# Designing a minibinder for a DUF2750 domain-containing protein

This site on a DUF2750 domain-containing protein from Alteromonadaceae combines an exposed strand edge, many aspartates and patches of nonpolar side chains. A binder has to satisfy the strand's backbone and cover the nonpolar surface without leaving buried carboxylates short of partners. All structures here are modeled, and every verdict on binding is a prediction drawn from them, not a measurement.

Target sequence: MLDNDSIHTVTQMREKDAIWILKDDDGCVMLTTDEEDGVPVWSSQEQAVAWTSDDWSHCEPLSINVETWLKKWTVGLMQDQLVIMLNPSEFQEEGVVTSPEAFAEALTK

Starting binder, 88 residues: MIKIKISKKDKEKNLKKLIKFYEKNKNDPNFRAKLFVRRPFPDEDKKYYVILVRFKKYPNFIFEFYFEEKDKEEFKKIKKKIKKLLKQ

Folding the sequences together gives this model.
């Protein structure tokens, strides 16, 4: 179950019909922890672009609509045992970690 | 721009080169190495893993490790070794 700040973030994604990720020439950007890899996601282009400073300057933002995420990304991330990292920032570099299933449930509400 | 690519067969050799390069430079206060992970888009029919190690002082000098799906355990092992080397 996501906390209130995370629910707000996912609501913004649903309302805008956009889930922002980062990519480069080598594929979809992942963040890593000691335990797992996850896909960072943001509710706005501006927040994703804010992450593309300094060491990440070669990355570019890409939006995925909610229907595509639910039909294709959720299944793919589950199969690969990847997590979602909601809204990473300098103050919370891993964002809020959640499962693809919990994220998808929040997107449908 | 200089970008180092490796074949799957040469991954251990490339790792030794990365370690040697890092050890030669780690005491330089302007030397900063960072690990990056890339995957295919989850809705694609491709399965691979990429590790990149980039350096702030040498932005065009990149160590790259490419892994096919069958090599997932090797990817995890090499990623862990590099994270330990870089203390990330």
């Amino acid at each position: 179950m996501l906390d209130n700040d995370s629910i707000h973030t996912v609501t913004q994604m649903r309302e805008k019909d956009a889930i922002w990720i980062l990519k480069d020439d080598d594929g979809c950007v992942m963040l890593t922890t000691d335990e797992e890899d996850g896909v960072p996601v943001w509710s706005s282009q501006e927040q994703a672009v804010a992450w593309t400073s300094d060491d990440w300057s070669h990355c570019e933002p890409l939006s995925i609509n909610v229907e595509t995420w639910l039909k294709k990304w959720t299944v793919g991330l589950m199969q690969d045992q990847l997590v979602i990292m909601l809204n990473p920032s300098e103050f919370q570099e891993e964002g809020v970690v959640t499962s693809p299933e919990a994220f998808a449930e929040a997107l449908t509400k | 721009m200089i970008k180092i690519k490796i074949s799957k067969k040469d991954k251990e050799k490339n790792l030794k080169k990365l370690i040697k390069f890092y050890e030669k430079n780690k005491n330089d206060p302007n030397f900063r190495a960072k690990l990056f992970v890339r995957r295919p888009f989850p809705d694609e029919d491709k399965k691979y893993y990429v590790i990149l190690v980039r350096f702030k002082k040498y932005p065009n000098f990149i160590f790259e490790f490419y892994f096919e799906e069958k090599d997932k355990e090797e990817f995890k092992k090499i990623k862990k070794k590099i994270k330990k080397l870089l203390k990330q």

At the start, binder V37 and R39 in strand 2 form backbone hydrogen bonds with target M30 and C28. The following binder loop lies against target W73, and lysines on binder helix 2 reach target D34 and D37. Each candidate is made from the template, the best design so far, and its replacements carry forward only if it ranks higher.

## The binder's sheet and adjoining loops

Candidate 1 changes K to Y at position 34 in strand 2, and the predicted effect on binding, judged against the template, is a reduction. The lysine lies against target D55 and W56. The candidate cannot be placed reliably on the target, but losing a positive charge beside an aspartate is a plausible cause.

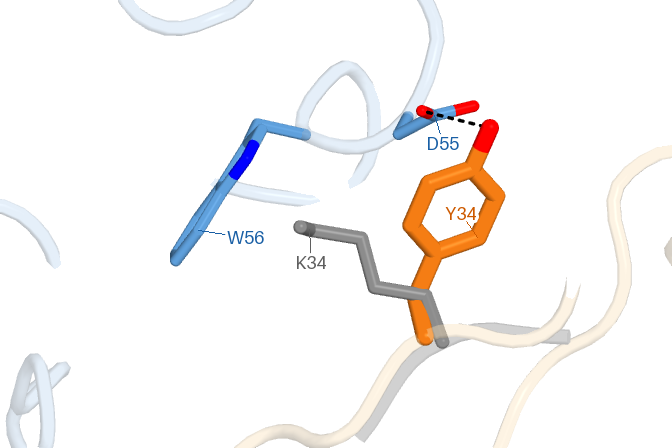
K to Y at position 34, with the old side chain gray, the new one orange, and target D55 and W56 blue. Throughout, dashed lines are the polar contacts of just the one model drawn; the text counts only contacts that most of the models share.

Candidate 2 combines V to L at position 37 with R to K at position 54, and modeled binding is preserved. The leucine keeps the backbone bond to target M30 and reaches target D37. In strand 3, the arginine rests against target H58, whereas the lysine only grazes it and target D55. A small gain and loss may cancel.

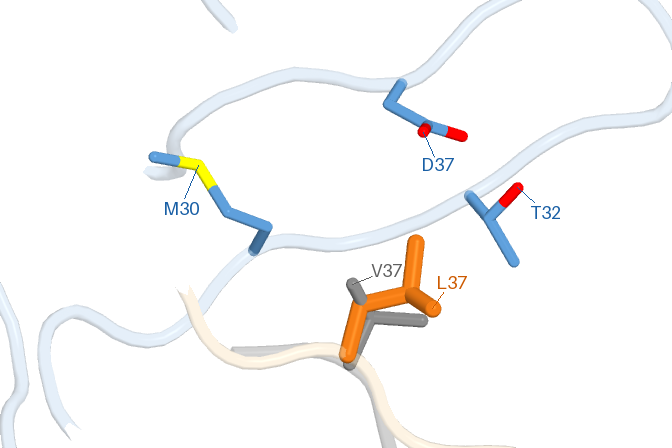
V to L at position 37, near target M30, T32 and D37.

Candidate 3 changes E to V at position 64 in strand 4, with a neutral effect on predicted binding. The valine removes a negative charge near target D26 but makes no lasting contact itself. Binder Y48 also loses its hydrogen bond to that aspartate's backbone, which may offset the relief from repulsion.

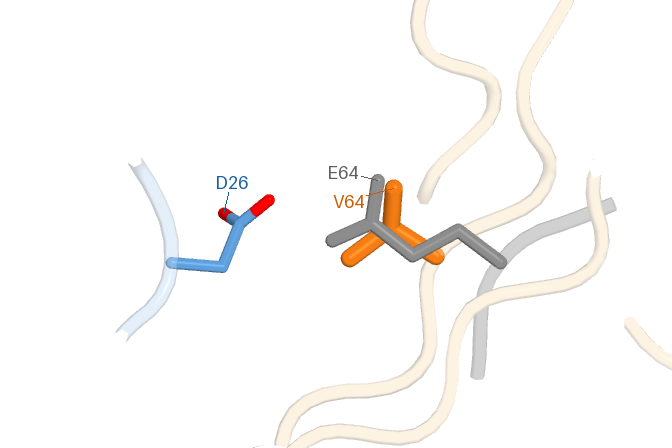
E to V at position 64, near target D26.

In candidate 4, with F to V at position 36 and K to N at position 56, expected affinity falls below the template's. The strand 2 phenylalanine covers target D55 and W56, and the loop lysine pairs with target D54. No dependable bound structure emerges, and the missing ring, the missing charge or both could be responsible.

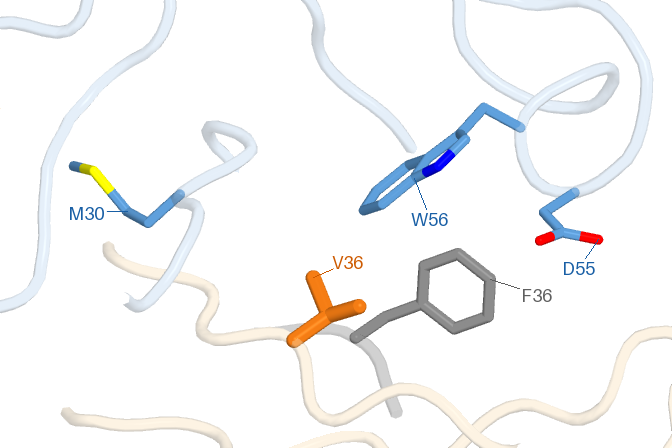
F to V at position 36, near target M30, D55 and W56.

Candidate 5 has K to E at position 3 and F to N at position 41, and the computed effect relative to the template is neutral. Strand 1 loses its salt bridge to target D26. In the loop, the phenylalanine touches target K23, L62 and W73, while the asparagine keeps W73 and hydrogen-bonds to the backbone of target C28, perhaps compensating for the lost surface.

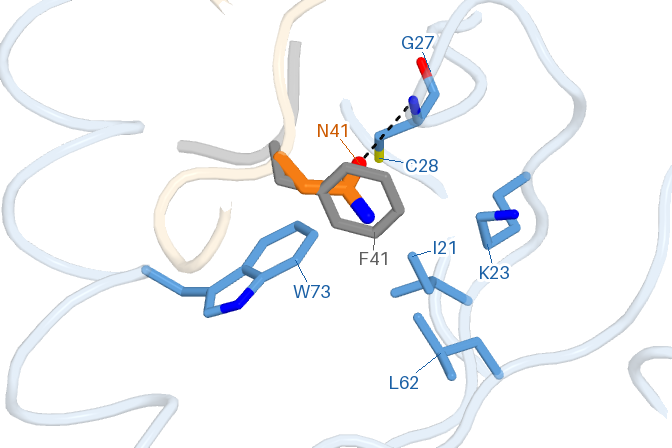
F to N at position 41, near target K23, C28, L62 and W73.

Under candidate 6's replacements, V to H at position 50 and R to L at position 54, predicted binding is impaired. Both lie in strand 3, where the valine brushes target D26 and the arginine meets target H58. The new complex is too uncertain to show which change matters.

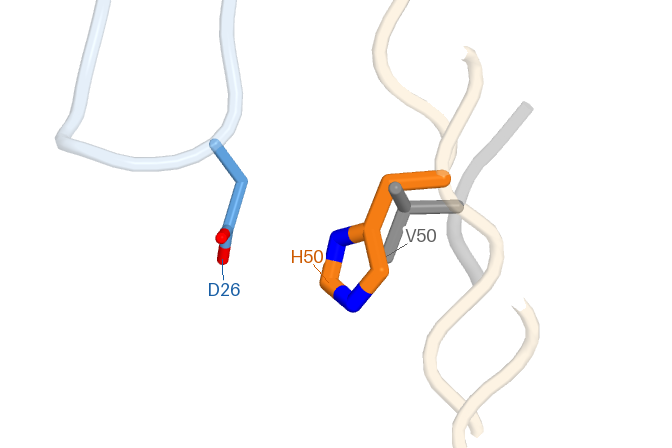
V to H at position 50, near target D26.

## Helix 2 and the paired strand

Candidate 7 changes K to F at position 76 in helix 2, and the effect on modeled binding is strongly favorable. The lysine has no stable partner, whereas the ring settles against target D80 and L82. Binder R39 also gains contact with target L77. Burial of this partly nonpolar patch probably explains the gain, which comes even though binder R32 loses its salt bridges. This candidate becomes the template.

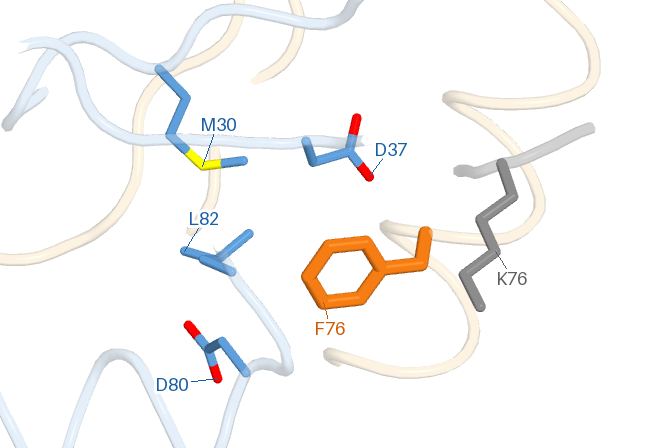
K to F at position 76, near target M30, D37, D80 and L82.

Candidate 8 makes K to Q at position 34 and R to E at position 38, and predicted affinity stands far below the template's. The lysine pairs with target D55. The arginine stretches along target D26 through V29 and pairs with target D24. No reliable complex results, plausibly because both salt bridges are gone and a glutamate now faces aspartates.

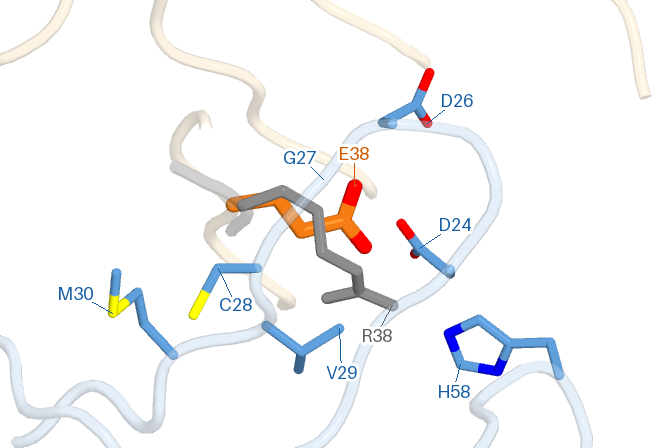
R to E at position 38, near target D24, D26, V29 and H58.

Candidate 9 carries F to Y at position 41 and K to F at position 83, and the expected result is weaker binding than the template's. The tyrosine loses the phenylalanine's contacts with target I21, G27 and L62, suggesting that its hydroxyl fits poorly. On helix 2, the new ring lies along target T32 through D34 but offers that aspartate no countercharge. Either replacement could carry the cost.

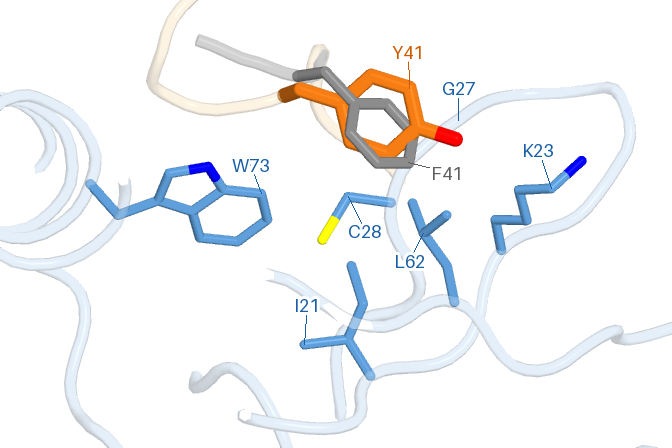
F to Y at position 41, near target I21, K23, L62 and W73.

With K to L at position 34 and F to M at position 76, candidate 10 is predicted to have severely impaired binding. It gives up both the salt bridge to target D55 and the ring against target D80 and L82. Its placement is uncertain, and whether methionine alone could serve remains open.

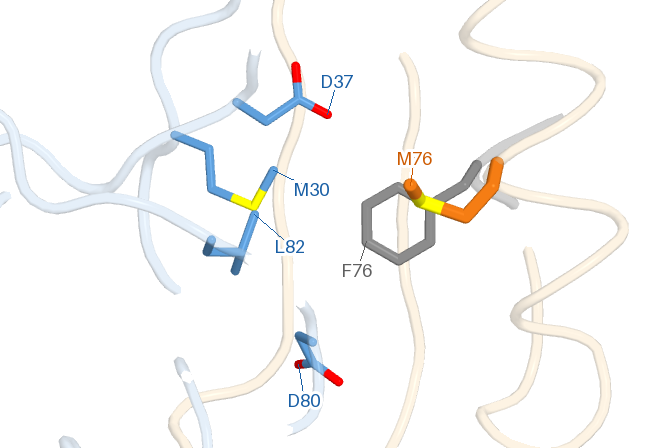
F to M at position 76, near target M30, D80 and L82.

Candidate 11 makes V to L at position 37 alone, and the computed effect on binding is detrimental. The leucine keeps its hold on target M30 and adds target T32 and D37. However, binder R38, R39 and P42 lose contact with target C28, L77 and K72, respectively, so the longer side chain may shift the strand and loop in this template.

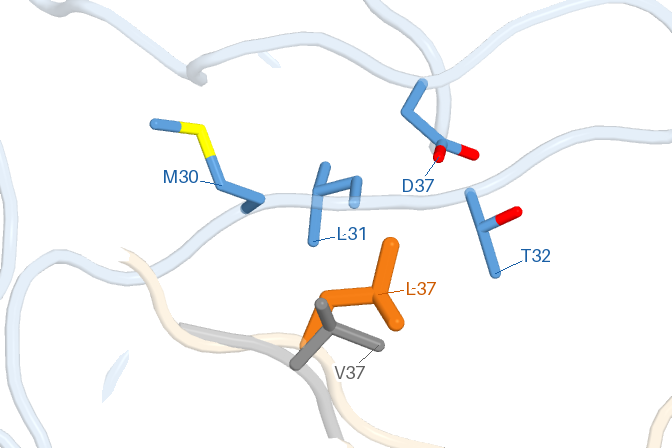
V to L at position 37, near target M30, L31, T32 and D37.

## The hairpin of strands 2 and 3 and its neighbors

After Y to N at position 48 in strand 3, the modeled affinity of candidate 12 is below the template's. Both residues only skim target D26, and binder R38 gains a hydrogen bond to target H58. The contacts do not explain the decline.

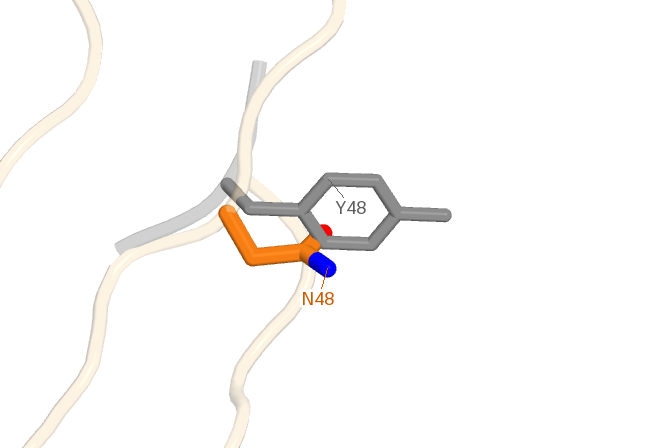
Y to N at position 48, with no target residue close enough to draw.

Candidate 13 joins V to L at position 37 with F to I at position 41, and the predicted effect is a large improvement over the template. The leucine touches target M30 and T32, and the isoleucine retains most of the ring's partners, including target L62 and W73. Nearby, binder E44 now pairs with target K23, and binder K46 meets target D25.

Since the leucine alone ranks worse, the isoleucine makes the difference in this background, perhaps by letting the loop seat more closely. Whether it would help without the leucine is untested. Both replacements enter the template.

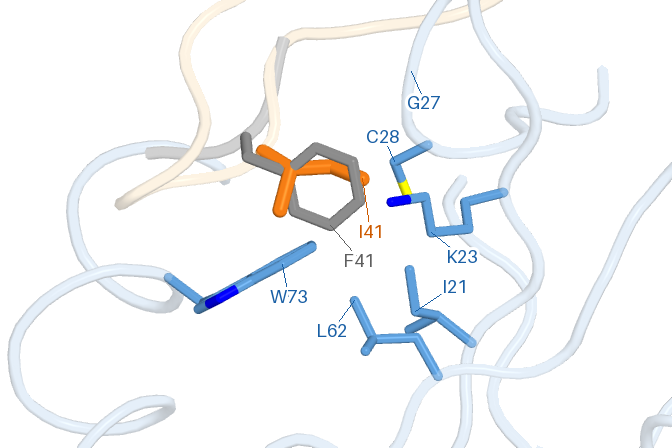
F to I at position 41, near target K23, G27, C28, L62 and W73.

Candidate 14 has L to Y at position 37 and Y to H at position 48, and computed binding is greatly impaired. The new tyrosine keeps the leucine's contacts with target M30 and T32, and position 48 still just grazes target D26. These unchanged contacts leave the loss unexplained.

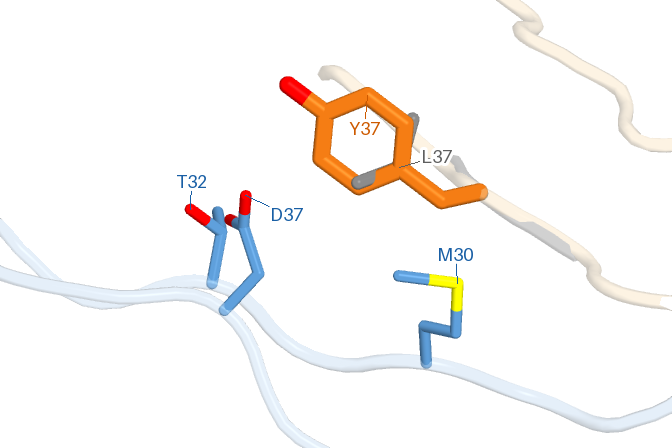
L to Y at position 37, near target M30, T32 and D37.

Candidate 15 changes E to Y at position 44 in the loop, and the expected effect on binding is neutral. A salt bridge to target K23 gives way to nonpolar contact with target L62, apparently an even exchange. The template keeps its glutamate.

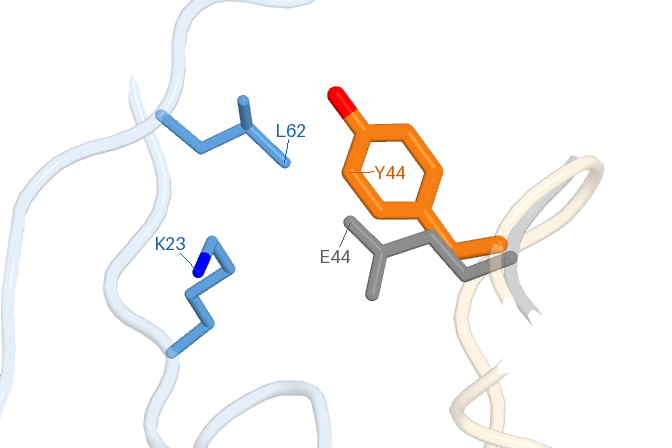
E to Y at position 44, near target K23 and L62.

In candidate 16, R to M at position 38 and F to R at position 76 put predicted affinity below the template's. The methionine still touches target D24, C28 and V29, but lacks the salt bridge to D24 and the hydrogen bond to target H58. The new arginine bonds to the backbone of target Q79 instead of covering target D80 and L82. Both losses may contribute.

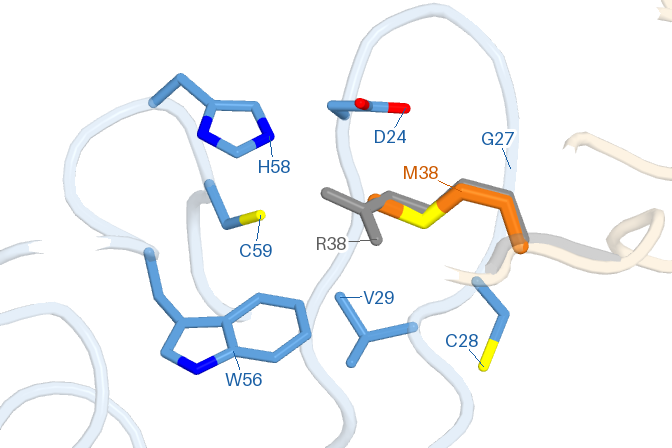
R to M at position 38, near target D24, C28, V29 and H58.

Candidate 17 pairs I to V at position 41 with K to Y at position 83, and the modeled effect against the template is neutral. The shorter valine keeps target G27 and C28 but no longer reaches target K23, L62 or W73. Where the lysine hydrogen-bonds to target T32 and T33, the tyrosine lies against them and bonds to target D34, possibly balancing the loop's loss.

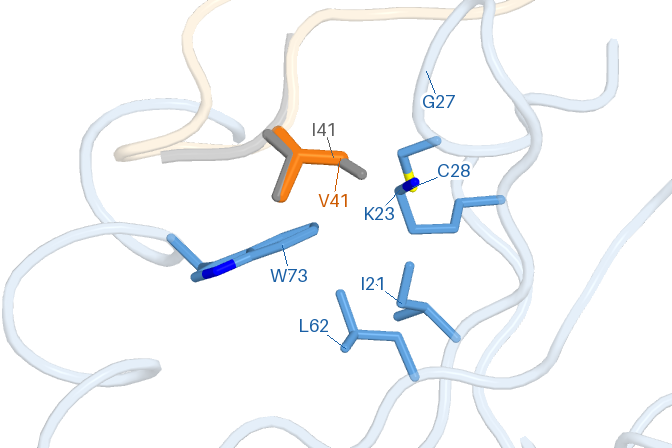
I to V at position 41, near target G27, C28, L62 and W73.

Candidate 18 makes R to E at position 39 and K to R at position 72, and binding is predicted to be impaired. The glutamate keeps the backbone bond to target C28 but turns a salt bridge with target D80 into a meeting of like charges. On helix 2, the arginine preserves the lysine's own bridge to that aspartate, so the charge reversal seems the likelier cause, though it is not tested alone.

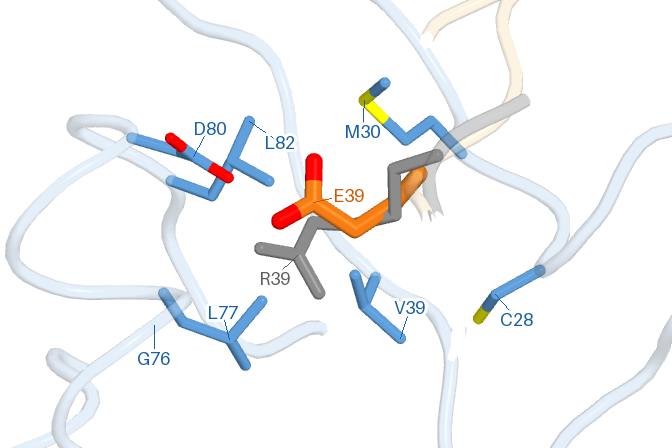
R to E at position 39, near target C28, M30, L77, D80 and L82.

## The whole interface

The best design is candidate 13, which has a confidently modeled interface and is predicted to bind far better than the start. It carries V to L at position 37, F to I at position 41 and K to F at position 76.

Final sequence: MIKIKISKKDKEKNLKKLIKFYEKNKNDPNFRAKLFLRRPIPDEDKKYYVILVRFKKYPNFIFEFYFEEKDKEEFFKIKKKIKKLLKQ

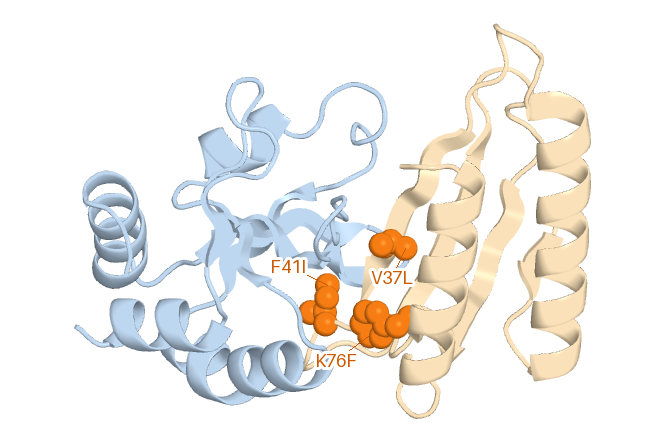
The final complex, with the target pale blue, the binder pale orange and side chains that differ from the start as orange spheres.

The predictions favor a binder strand that pairs with target M30 and C28 through positions 37 and 39, with positive side chains at 34, 38 and 39 facing target D55, D24 and D80. They also favor nonpolar cover around that strand, most clearly phenylalanine at 76 against target D80 and L82, and possibly the ring at 36 against target W56. Leucine at 37 is favored together with isoleucine at 41, so these positions are best chosen as a pair. Binder positions 44 and 64 tolerate the uncharged residues tried.

The predictions argue against removing the binder's lysine at 34 or its tyrosine at 48. Paired replacements also suggest avoiding acids at 38 and 39, tyrosine at 37 or 41, and loss of the ring at 76.